# Nanobody recognition of Campylobacter RelE

The target is the addiction module toxin RelE from Campylobacter.

Target sequence: MYEIVYYNNKITKFINSLESSYKEKAYKMIQELAINGNKLDEQHSKTRCDDIFKIRLKTPRHSIRIFYAFETKLFILHAYAKKDNATKNKDLEICVKRLKDIKRMLTV

Starting nanobody, numbered sequentially along the chain: EVQLVESGGGLVQPGGSLTLSCAASGFTVSNYNLAWYRQAPGKKRELVAFILVEGAAIYMDSVKGRFTISRDNAKNSVYLQMNSLRAEDTAVYYCAAARQKGNFVSWGQGTLVTVSS

Folding the sequences together gives this model.
Amino acid sequence: MYEIVYYNNKITKFINSLESSYKEKAYKMIQELAINGNKLDEQHSKTRCDDIFKIRLKTPRHSIRIFYAFETKLFILHAYAKKDNATKNKDLEICVKRLKDIKRMLTV
Amino acid sequence: EVQLVESGGGLVQPGGSLTLSCAASGFTVSNYNLAWYRQAPGKKRELVAFILVEGAAIYMDSVKGRFTISRDNAKNSVYLQMNSLRAEDTAVYYCAAARQKGNFVSWGQGTLVTVSS
Repeated sequence: MYEIVYYNNKITKFINSLESSYKEKAYKMIQELAINGNKLDEQHSKTRCDDIFKIRLKTPRHSIRIFYAFETKLFILHAYAKKDNATKNKDLEICVKRLKDIKRMLTV
Repeated sequence: EVQLVESGGGLVQPGGSLTLSCAASGFTVSNYNLAWYRQAPGKKRELVAFILVEGAAIYMDSVKGRFTISRDNAKNSVYLQMNSLRAEDTAVYYCAAARQKGNFVSWGQGTLVTVSS
């Protein structure tokens, strides 16, 4: 079982702001990744960037994205609600920077 | 020029506590990811903990729950509070700083921690 590490508290604040059933589902999906390891399916997909993956969680109003990477631990890099007018490249760039920071500290 | 100086090492009994300090000069720690590494005799240097500019602290499994990394930007310093010390924690402890951009990593000279009866 991987330890779950959130990059900052804004990620948990965002997940905790979701309606209760979706909040619980998001945390359950993260926990299942920690127990079972990485997977690819309808709700789990690759990004353009190596080693960065995302959970896709639908709600009635929004699509929720939770970005993660496996290193020695399961790192939760970013989470947000995809809006109708999505700015798709900036969220991935945030994740790339965050994973670079983590990898740099881990590999010294 | 960037310098890091560790202090606070010493001899302590199992179950004891120590606080390691690392003072930085030549740069402002607030813009750097900071870490503690250790190297026991005959072993590779290993990560102990790091703290990101944005505040997340990450610990290796062997120290989680016992060690706390913290930064004090006002004192331009990083600390490692070590509790419930064990013999396997015996090592030279090094602090390090890395910028969020670029490949720069700066190291201190180390401080020895010995945990022995």

All structures and effects on binding described here come from computation, and none has been measured.

## CDR2 and the neighbouring loops

The first mutant, L34→I + L52→I, is predicted to bind worse than the starting design. Originally, L34 in CDR1 only grazes target M105, while L52 in CDR2 rests against target Y7. Isoleucine branches closer to the backbone than leucine and may fit less well, but the mutant cannot be placed reliably on the target, and neither substitution can be singled out.

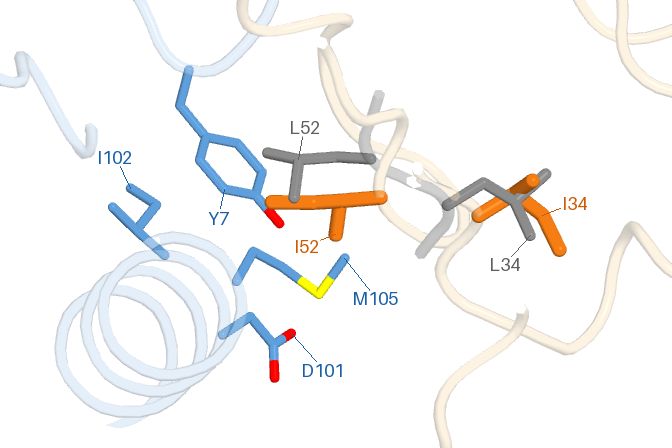
The L52→I + L34→I substitutions near target Y7, D101, I102 and M105, with old side chains gray, new ones orange and target residues blue. Here and below, any dashes link polar atoms that lie close in one sampled model; some don't hold up in repeat predictions, and the text doesn't count them.

A56→I, in CDR2, is predicted to be tolerated. Alanine touches target Y7, and the larger isoleucine reaches target V5 as well. There appears to be room for more hydrocarbon here, although the added contact brings no clear benefit.

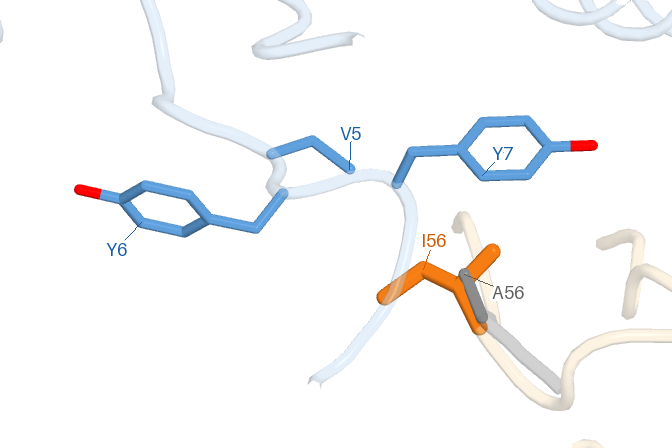
A56→I beside target V5, Y6 and Y7.

In CDR3, Q100→Y leaves predicted binding about the same. Glutamine lies against target D101 and has a backbone hydrogen bond to target R104, whereas tyrosine merely brushes D101. This suggests that the original contacts contribute little.

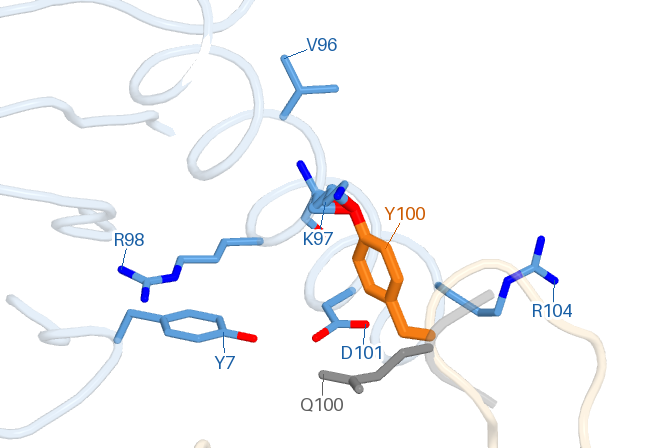
Q100→Y with target Y7, V96, K97, R98, D101 and R104.

E54→M + Q100→N is expected to hurt. In CDR2, E54 packs against target Y7, hydrogen-bonds to target N8 and forms a salt bridge with target R98. Methionine removes the carboxylate, while asparagine shortens the side chain that meets target D101. No dependable model of the complex emerges, so the cost cannot be divided between them.

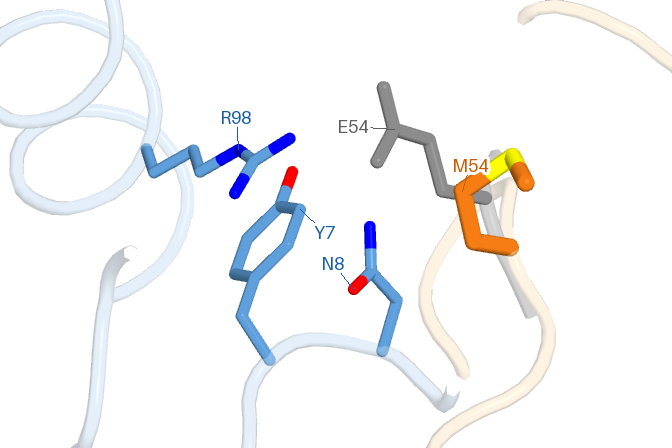
E54→M near target Y7, N8 and R98.

E54→Y alone gives a poorer predicted binder. Its placement is also uncertain, but a bulky, neutral ring is plausibly a weak replacement for an acid beside target N8 and R98. The starting design remains the running best.

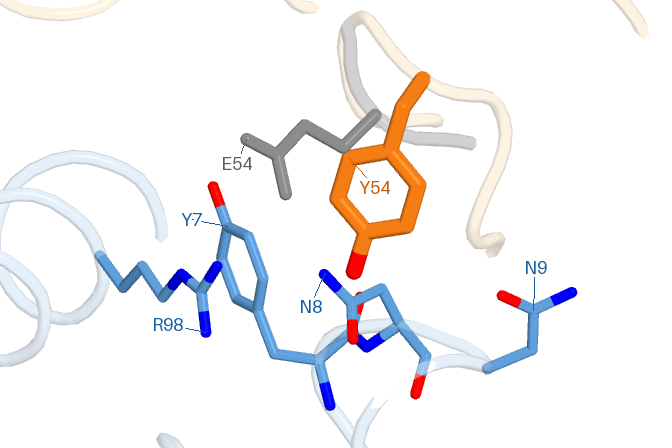
E54→Y laid onto the earlier design's pose, with target Y7, N8, N9 and R98.

## CDR3 and the target helix

Y59→F + K101→R is predicted to improve binding greatly and becomes the running best. Position 59 in CDR2 loses its hydroxyl but keeps its backbone hydrogen bond to target K73. In CDR3, K101 has no stable partner, whereas arginine lies against target K97 and makes a backbone hydrogen bond to target D101.

Nearby, binder F104 gains contact with target R104, and binder Q100 gives up its packing and hydrogen bond. Arginine's broad guanidinium group may help seat the loop along the helix, although neither substitution is tested alone.

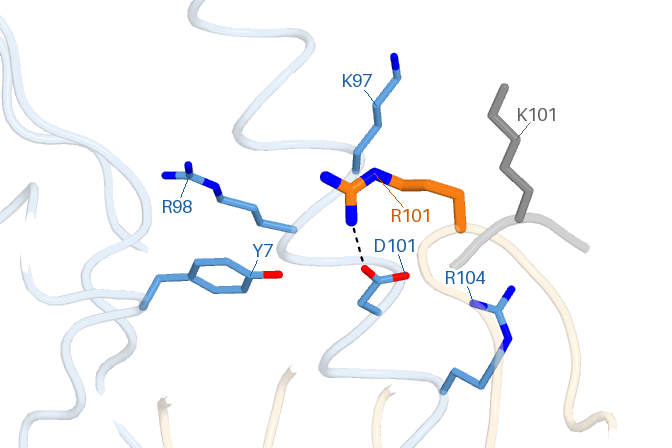
K101→R with target Y7, K97, R98, D101 and R104.

R99→S, also in CDR3, is predicted to be severely damaging. R99 only skims target D101 and R104, and serine makes no lasting contact. However, binder R101 also loses its hold on target K97 and D101, suggesting that R99 supports the loop's conformation.

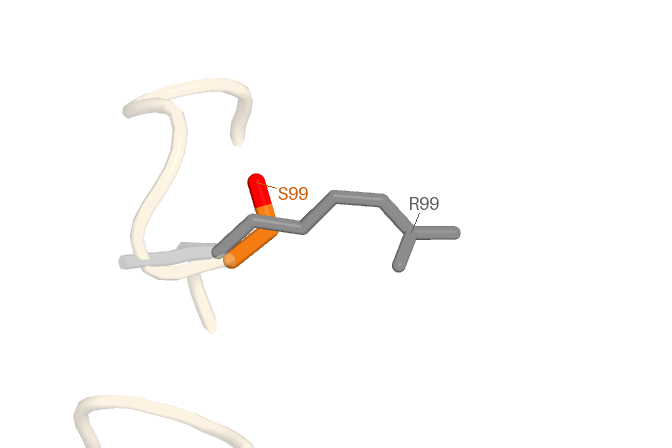
R99→S, with no target residue close enough to be drawn.

## Around target Y7 and the adjacent helix

L52→N is a far poorer predicted binder than the running best. Leucine offers a nonpolar surface to the ring of target Y7, and with asparagine no convincing bound arrangement is found. The two side chains are similar in size, so a polar amide probably suits this spot badly.

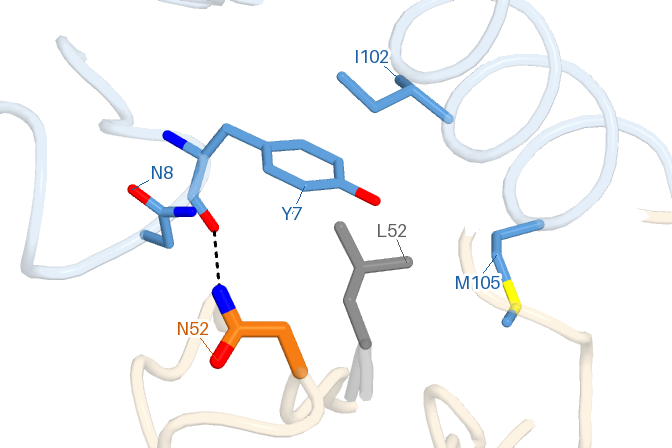
L52→N among target Y7, N8, I102 and M105.

Q100→R is predicted to impair binding. In the running best, glutamine lightly touches target Y7 and D101. Arginine keeps only the faint contact with D101 and forms no salt bridge to it. These marginal contacts do not explain the decline.

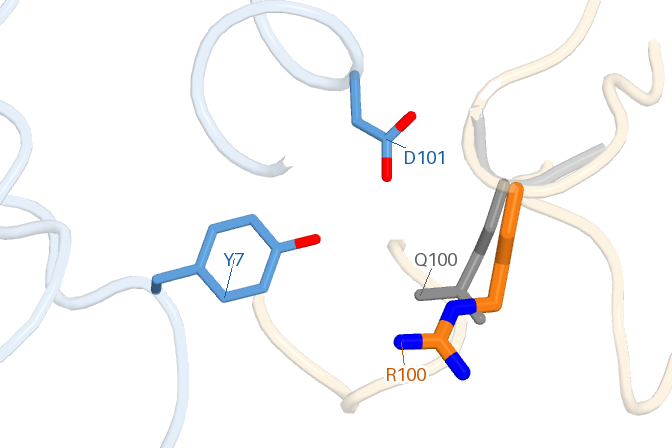
Q100→R near target Y7 and D101.

L52→Y is expected to hurt badly. Tyrosine could in principle stack on target Y7, where leucine packs, yet the mutant yields no trustworthy complex. Together with the isoleucine and asparagine mutants, this suggests that the site selects for leucine's size and shape as well as its nonpolar character.

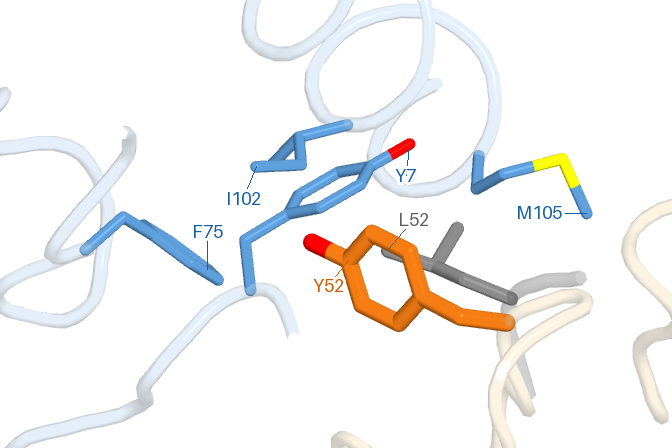
L52→Y superimposed on the earlier design's pose, with target Y7, F75, I102 and M105.

The mutant A56→I + G102→I is predicted to bind much worse. Position 56 still meets target Y7, and position 102 in CDR3 retains its backbone hydrogen bond to target R104. Elsewhere, binder F59 and R101 lose their backbone hydrogen bonds, and binder F104 leaves target R104. Since A56→I is tolerated in the starting design, the likelier cause is the loss of glycine, which permits backbone shapes that isoleucine resists.

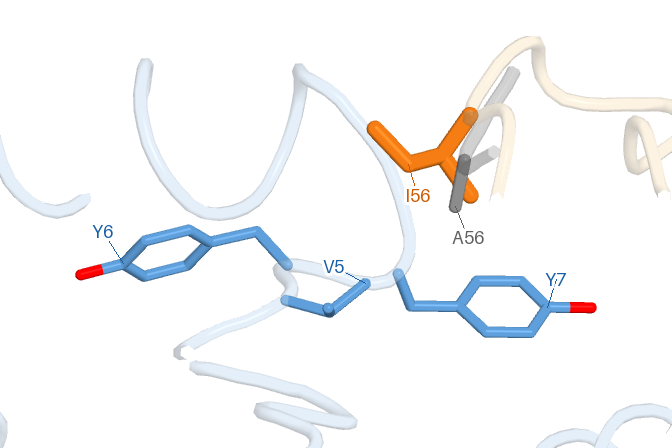
A56→I alongside target V5, Y6 and Y7.

In CDR1, N33→S is predicted to impair binding sharply. Asparagine sits against target M105, which the shorter serine may fail to reach. That reading is tentative because the mutant's position on the target is unresolved.

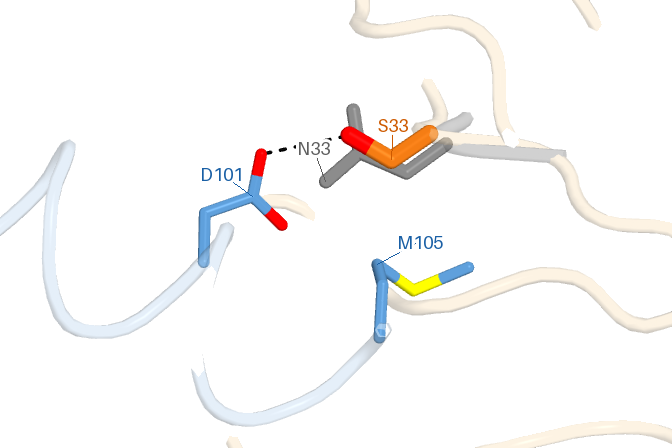
N33→S near target D101 and M105.

E54→D is predicted to be damaging. Aspartate keeps the charge but is one methylene shorter. It loses the packing on target Y7 and the salt bridge to target R98, leaving a backbone hydrogen bond to target N8. Binder A56 trades its packing on Y7 for a hydrogen bond between backbones, and binder F104 loses target R104. Charge alone seems insufficient without glutamate's reach.

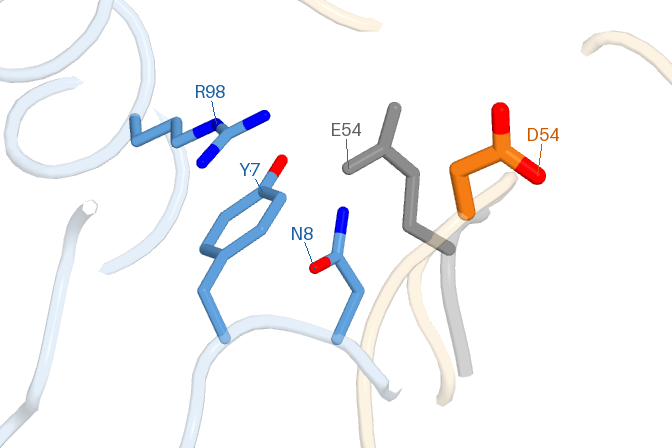
E54→D with target Y7, N8 and R98.

## The target strands and the interface rim

I58→V, in CDR2, is predicted to be advantageous and is carried forward. Valine is one carbon smaller but touches the same target residues, V5, K73 and F75. The only new feature is that binder R101 approaches the like-charged target R98, so the contacts do not account for the gain.

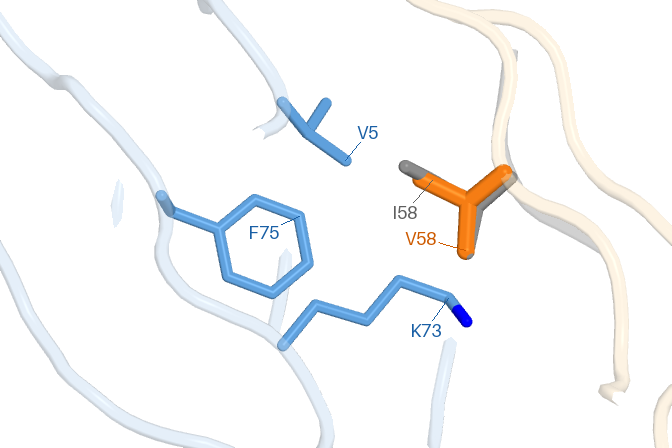
I58→V against target V5, K73 and F75.

N103→S, in CDR3, is predicted to be neutral and is not kept. Both small polar residues make only glancing contact with target R104, consistent with a peripheral role.

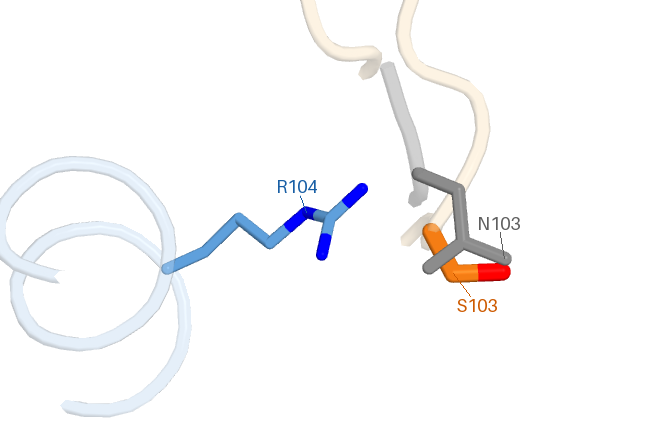
N103→S beside target R104.

A56→L is expected to help and joins the running best. Alanine contacts only target Y7, while leucine spans Y7 and I102 of the target helix. Isoleucine makes no such bridge in either of its mutants, so leucine's more distant branch point may be what matters.

The surroundings adjust too. Binder N33 gains a hydrogen bond to target D101, and binder F50 and L52 now press against target I102 and D101, respectively. These gains appear to outweigh the loss of binder E54's bonds to target N8 and R98, and of binder V58's contact with target V5.

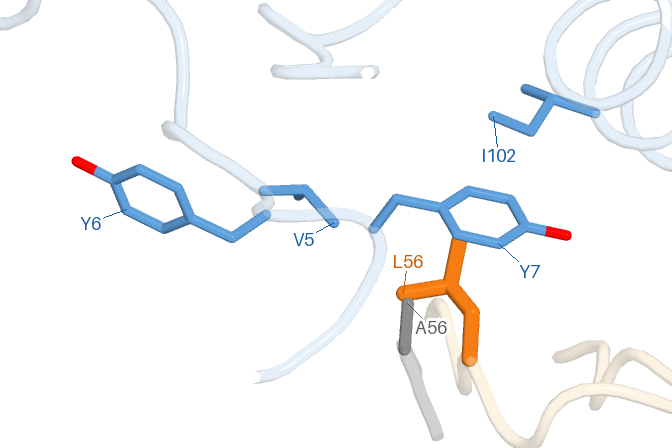
A56→L with target V5, Y6, Y7 and I102.

## The whole interface

The overall best design carries A56→L + I58→V + Y59→F + K101→R. Its interface is modelled with confidence, and it is predicted to bind far better than the start.

Final sequence: EVQLVESGGGLVQPGGSLTLSCAASGFTVSNYNLAWYRQAPGKKRELVAFILVEGLAVFMDSVKGRFTISRDNAKNSVYLQMNSLRAEDTAVYYCAAARQRGNFVSWGQGTLVTVSS

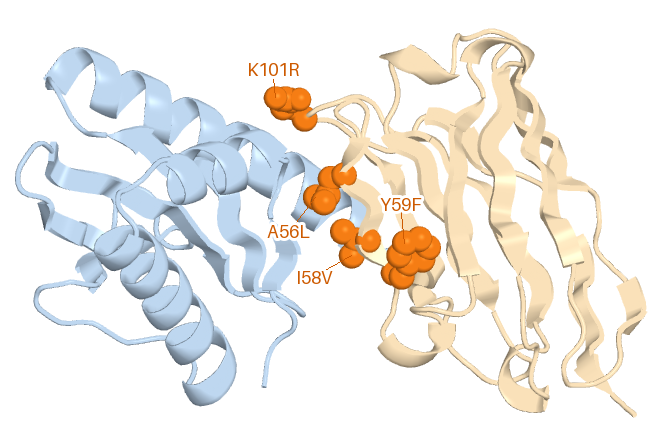
The whole final complex, with the target pale blue, the binder pale orange and side chains that differ from the start as orange spheres.

The predictions favor a closely fitted nonpolar CDR2. Binder F50 covers target I102, M105 and L106, leucines at 52 and 56 meet target Y7, and valine at 58 rests on target K73 and F75. Glutamate is the best residue tried at 54, although it finally bonds to target Y7 and no longer to R98. In CDR1, asparagine at 33 serves both target D101 and M105.

Along the helix, the favored CDR3 has arginine at 101, introduced together with F59. It ends up packing on target K97 and K100 and forming a salt bridge with target D101, while the aromatic binder F104 covers target R104 and M105. Framework contacts, untested by substitution, complete the site: binder Y37, R45 and L47 meet the target's C-terminal end, and binder D61 and K64 pair with target K73 and E3.

The predictions disfavor asparagine or tyrosine at 52, a shorter or neutral residue at 54, serine at 33 or 99, arginine at 100 and probably a bulky replacement for glycine at 102.